# Mutating a nanobody against a bacterial YcfA-like protein

Target, a bacterial YcfA-like protein (possibly one domain of it): MWYYNFVTKRQKRLEKVRNNPKNVRFEELDQLLLEFGFKRRQPRSGSSHFIYIRGQLRLTIPMNRPHLREVYVKSVVKLLDEIENE

Starting nanobody, numbered sequentially along the chain: QVQLVESGGGLVRPGGSLRLSCAASGSVSSIDYMGWYRQAPGKQRELVARIFIGGFTIYADSVKGRFTISRDNAKNAVYLQMNSLKPEDTAVYYCNAGLKKSGRTTYWGQGTQVTVSS

Structure prediction before any mutation:
Amino acid sequence: MWYYNFVTKRQKRLEKVRNNPKNVRFEELDQLLLEFGFKRRQPRSGSSHFIYIRGQLRLTIPMNRPHLREVYVKSVVKLLDEIENE
Amino acid sequence: QVQLVESGGGLVRPGGSLRLSCAASGSVSSIDYMGWYRQAPGKQRELVARIFIGGFTIYADSVKGRFTISRDNAKNAVYLQMNSLKPEDTAVYYCNAGLKKSGRTTYWGQGTQVTVSS
């Protein structure tokens, strides 16, 4: 029961991001990445980039206000789809 | 259909550099990303680097700061500049491409051998 509830919640968040990639805030993508098992590394002082690591994968996400750039969001969604279907 | 042809592999001493190339042909406008995987004997194939059509890049943590993936739109090609090579980088390197449409259809090249040895 709890396993299905967690997967459903993560899947709903992924779908929300997929359906509206132009309006994704950093906090939304951050939470989604953490739910997929990525660990956020502390950024270097003055850096506008956040680093996420999952196993041997390393992503660098540029911060952008008020929303992340659409092309980065779409690329992350594609990667998360691959991970979900492994 | 997409066909991928790799080149640029070879034998190099530790600390040296190589540049791998991968040319794409066929339905190249359908490509969403291109990248490189590698496989050493007895090991699973692992992602090395990927570049998406919008310029977003992904790297394996083991190659951070040493490898750079880039794209040449005029030639429909991607490159992997490999610097500060180590014996642990010895593997067959495969070019890979994924399509814009949803799904898991991907294309692979034949592979090119990279050997880092004294």

All structures and effects on binding here were computed from predicted models of the complex, and none was measured.

## The CDR2 and CDR3 loops

The first design, F52W/F56L, enlarged one CDR2 aromatic and made the other aliphatic. It was computed to be neutral. Neither it nor the starting nanobody docked convincingly, so there were no contacts to compare, and the start remained the parent sequence.

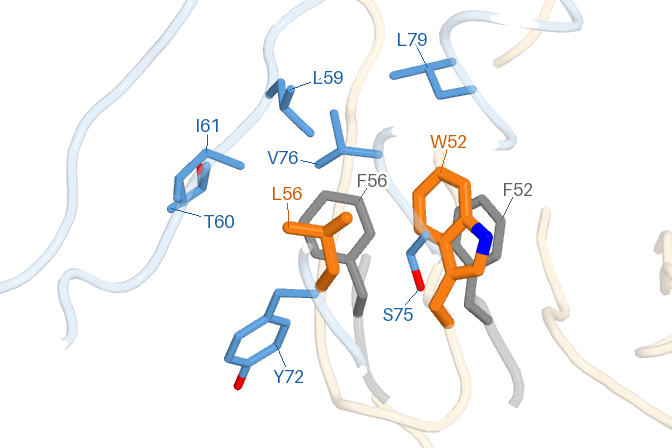
F52W/F56L with target L59, I61, Y72 and S75, showing old side chains in gray, new ones in orange and target residues in blue. Only one of the repeated predictions is pictured each time, with dashes for its possible hydrogen bonds; the text follows the consensus of the predictions, so the two can differ.

I58Y, also in CDR2, was computed to be unfavorable and was dropped. Tyrosine added bulk and a hydroxyl, but with the docking still uncertain, no contact explained the decline.

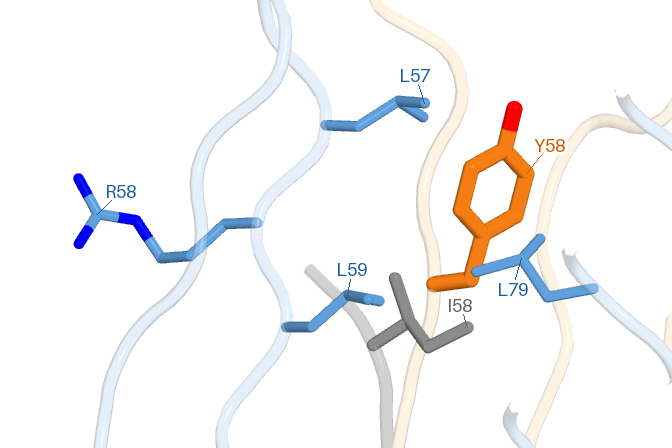
I58Y with target L57, R58, L59 and L79.

In CDR3, R104N made no real computed difference. Removing the positive charge left the nanobody's placement unresolved.

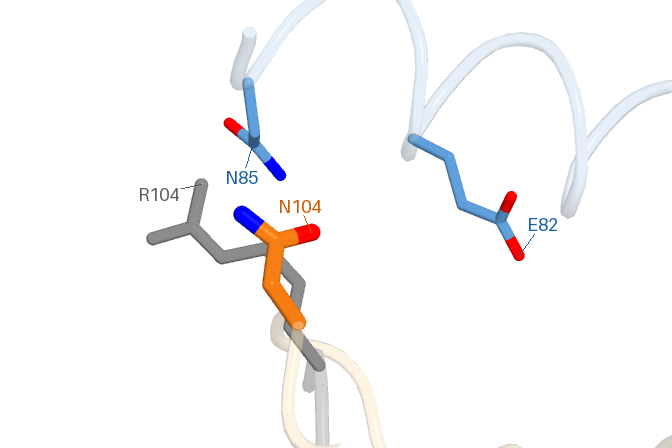
R104N with target E82 and N85.

F52L came out as unfavorable in the prediction. It removed a CDR2 ring while keeping a hydrophobic side chain, but neither model was reliable enough to show why that mattered.

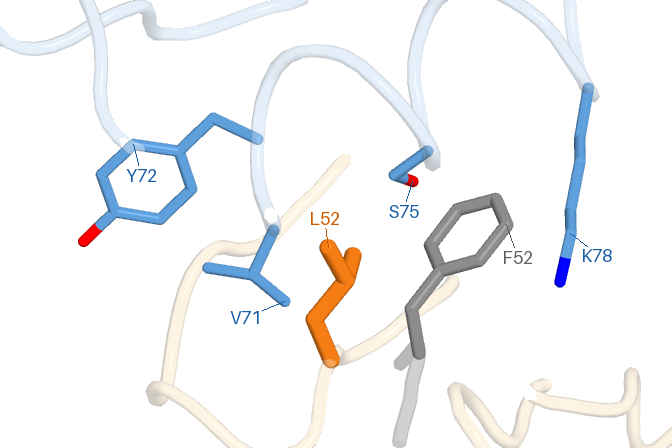
F52L with target V71, Y72, S75 and K78.

R104S was computed to be neutral. Like asparagine, the small polar serine produced no dependable binding mode.

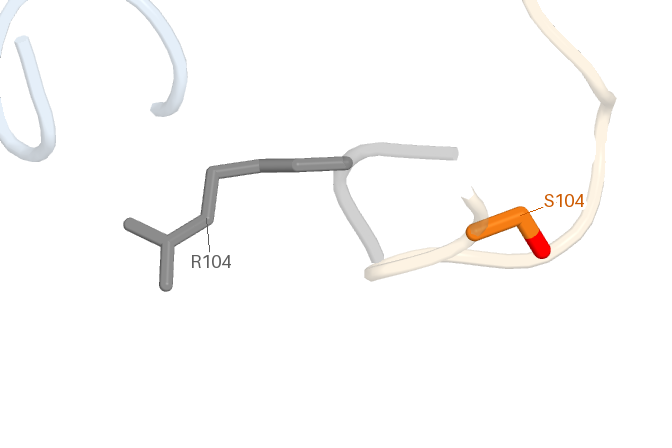
R104S, with the old binder laid onto the new pose and no target residue close enough to draw.

Back in CDR2, T57I left the prediction about where it was. Exchanging a hydroxyl for more hydrocarbon did not settle the docking, so the parent sequence was still the original.

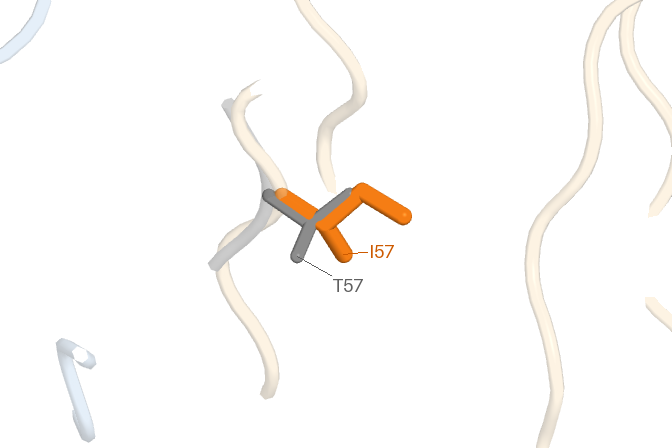
T57I, with no target residue close enough to draw.

I58V was computed to be favorable and became the parent sequence. A credible complex now appeared, with binder V58 just grazing the target's strand residues L57, R58 and L59 and its helix residue L79. Such light contacts suggested that losing a methyl group helped by letting CDR2 sit more comfortably.

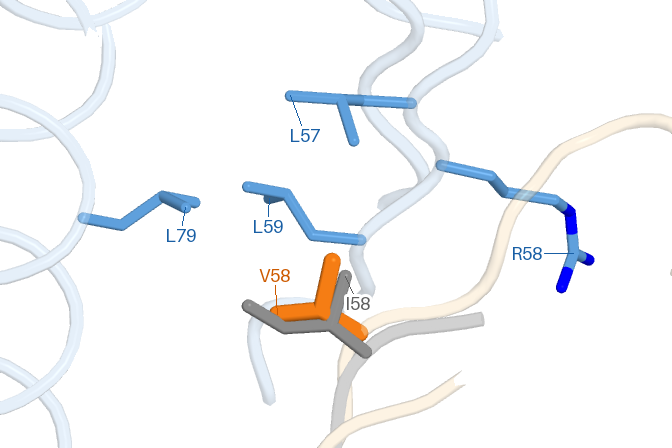
I58V with target L57, R58, L59 and L79.

## CDR2 and the target's helix

F56S/L99I, spanning CDR2 and CDR3, was computed to be strongly unfavorable. In the parent sequence, binder F56 lay against target L59, I61, Y72, S75 and V76, a largely hydrophobic patch between strand and helix, while binder L99 made a backbone hydrogen bond to target K78. The variant lost its defined placement. Serine seemed a poor match for that patch, though L99I could also have contributed.

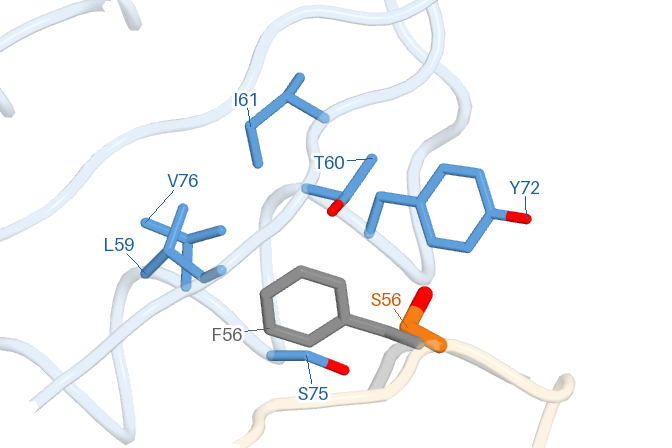
F56S, from F56S/L99I laid onto the parent's pose, with target L59, I61, Y72, S75 and V76.

The prediction for F52H/F56S was also strongly unfavorable. Binder F52 had rested on S75 and K78 of the target helix, and with both phenylalanines replaced by more polar residues, no reliable complex remained. Both losing designs shared F56S, which made it a suspect without isolating it.

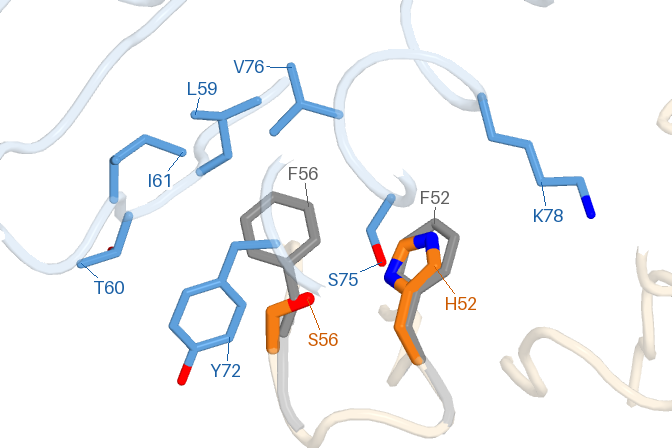
F52H/F56S laid onto the parent's pose, with target L59, I61, Y72, S75 and K78.

G54S, in CDR2, was computed to be strongly favorable and was carried forward. Glycine had only brushed target R69, V71 and Y72. Serine made a backbone hydrogen bond to R69, packed against V71 and hydrogen-bonded to S75, while binder F56 additionally reached target L79. A small polar side chain probably anchored the loop to the helix without crowding it.

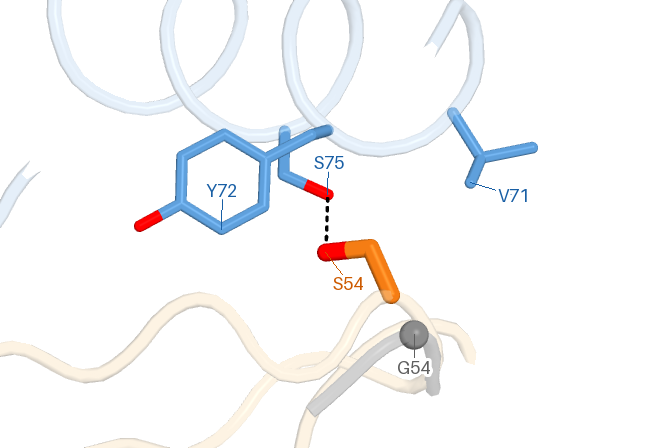
G54S with target V71, Y72 and S75.

## CDR3 and the strand-facing stretch of CDR2

R104P was computed to be neutral and was not kept. The binder's arginine had leaned on target N85, whereas proline made no lasting contact. That CDR3 interaction was apparently dispensable.

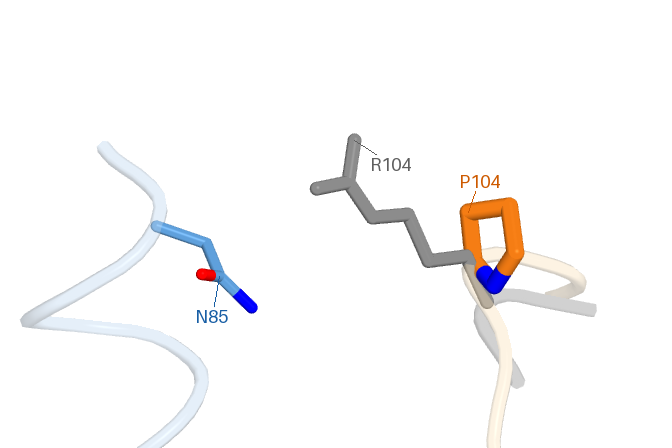
R104P with target N85.

The CDR2 pair T57L/Y59K was computed to be favorable and joined the parent sequence. Binder T57 had only skimmed target R58, L59 and T60, but L57 formed a backbone-to-backbone hydrogen bond with T60. Binder K59 kept the tyrosine's main-chain bond to target R58, and binder V58 now packed against target L59. This suggested better pairing along the target strand, though neither mutation could be credited alone.

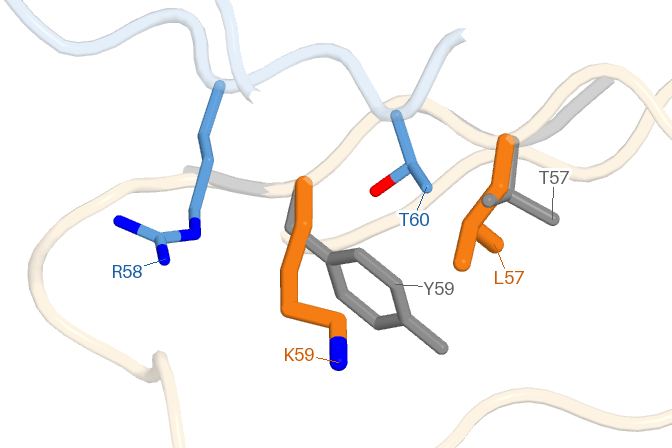
T57L/Y59K with target R58 and T60.

## CDR2 and CDR1 across the helix and strand

Tried again on this parent sequence, F52L was computed to be strongly unfavorable. The ring's packing against target S75 and K78 disappeared along with any trustworthy docking. A flat aromatic face probably covered the helix and the hydrocarbon stem of K78 better than branched leucine could.

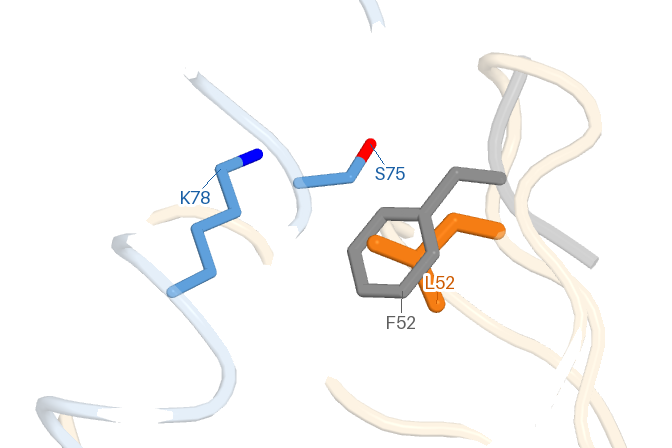
F52L with target S75 and K78.

S54V/F56V gave a strongly unfavorable prediction, and the complex became uncertain. Valine lacked the hydroxyl of binder S54, which had bonded to target S75, and was much smaller than binder F56, which had spanned the patch from target L59 to L79. Either loss could have been responsible.

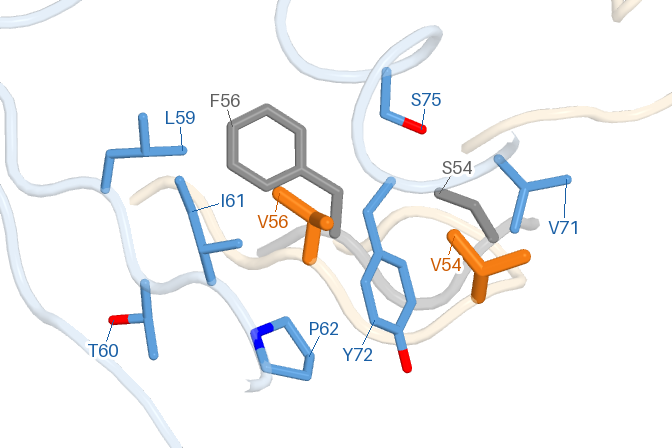
S54V/F56V with target L59, I61, V71, Y72 and S75.

For F52Y/S54G, the computed effect was strongly unfavorable. Binder Y52 kept target S75 but lost K78, against which binder D32 now packed. G54 gave up the serine's hydrogen bonds and again lay only lightly against target R69, V71 and Y72. Undoing G54S could have explained the result, so tyrosine's own effect stayed unclear.

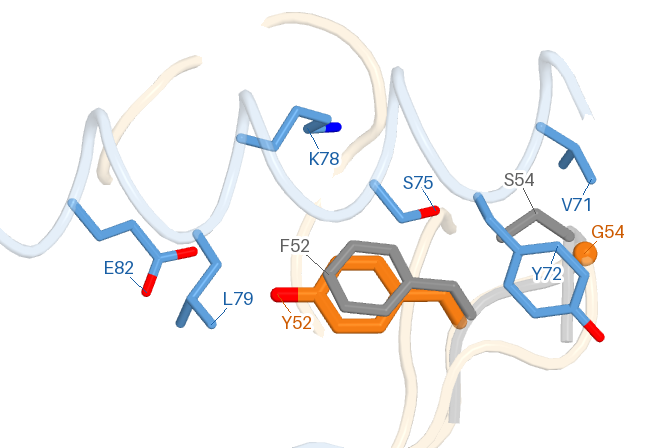
F52Y/S54G with target V71, Y72, S75 and K78.

F56M alone was computed to be strongly unfavorable. Methionine retained the target's helix residues Y72, S75, V76 and L79 but lost L59 and I61 on the strand. The salt bridge from binder D32 to target K78 also went, as did binder V58's packing on target L59. Hydrophobicity was seemingly insufficient without a broad, rigid ring bridging helix and strand.

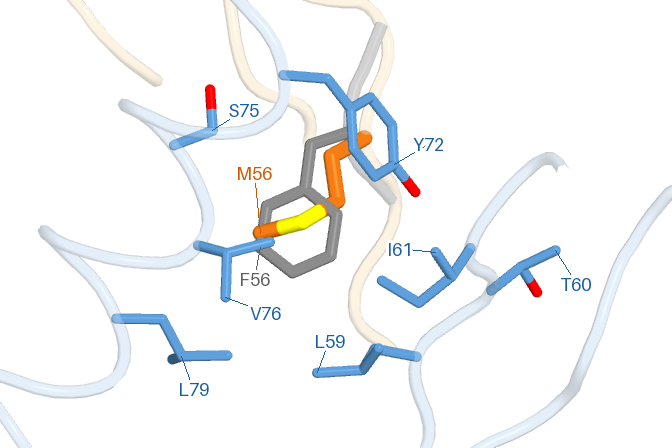
F56M with target L59, I61, Y72, S75, V76 and L79.

In CDR1, D32Y was computed to be strongly unfavorable. Tyrosine packed against target K78 where aspartate had formed a salt bridge, and binder Y33 gained a hydrogen bond to target E82. Those new contacts apparently could not replace the charge pair.

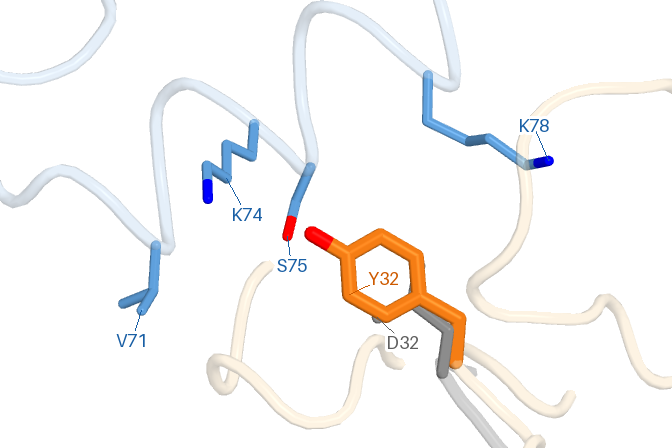
D32Y with target V71, K74, S75 and K78.

The reversion V58I was computed to be unfavorable. Isoleucine kept the valine's contact with target L59 and added L79, so lost packing at this position was not the explanation. Together with the earlier tyrosine result, this suggested limited room for anything larger than valine.

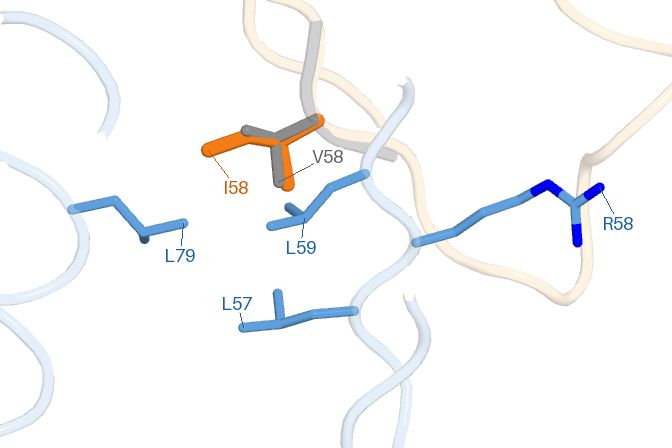
V58I with target L57, R58, L59 and L79.

S54D was computed to be strongly unfavorable. The serine's contacts with target R69, V71 and S75 gave way to an unresolved complex. A larger, charged group was probably hard to accommodate so close to the helix, even with R69 nearby.

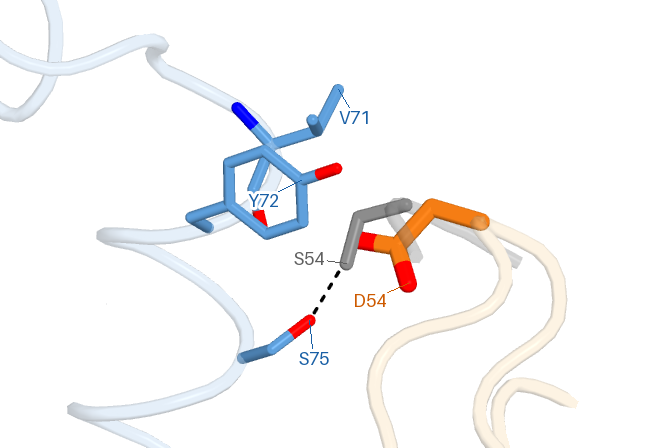
S54D with target V71, Y72 and S75.

## The whole interface

The best design carried G54S/T57L/V58 in a continuous stretch of CDR2 with K59, making its full set of mutations G54S/T57L/I58V/Y59K. It was computed to be strongly favorable relative to the start, with a confidently modelled interface.

Final sequence: QVQLVESGGGLVRPGGSLRLSCAASGSVSSIDYMGWYRQAPGKQRELVARIFISGFLVKADSVKGRFTISRDNAKNAVYLQMNSLKPEDTAVYYCNAGLKKSGRTTYWGQGTQVTVSS

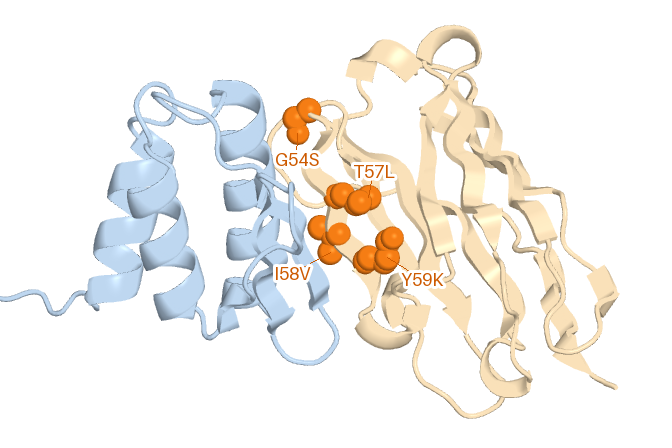
The final complex, with the target in pale blue, the binder in pale orange and side chains that differ from the start as orange spheres.

The predictions favored a binder whose CDR2 gripped the target's helix and strand together. Phenylalanine at binder position 56 covered target L59, I61, Y72, S75, V76 and L79, and a second phenylalanine at 52 lay on S75 and K78. Position 54 did best with a small hydrogen-bonding serine, and 58 with a compact valine. Binder L57 and K59, tested only together, paired through their backbones with target T60 and R58.

Around that core, the models favored an acidic binder residue at 32 facing target K78, which binder Y33 and L99 also contacted. Binder R50 formed a salt bridge with target E82, and framework D61 formed one with target R58. Binder D61 and S62 also made backbone hydrogen bonds to target Q56, while binder K64 sat against target R58 despite their like charges. Of these supporting positions, only 32 was tested alone. Binder position 104 tolerated every substitution tried.

The predictions argued against trading either phenylalanine for a nonaromatic side chain, placing glycine or aspartate at 54, enlarging 58, or giving up the charge at 32 for extra packing.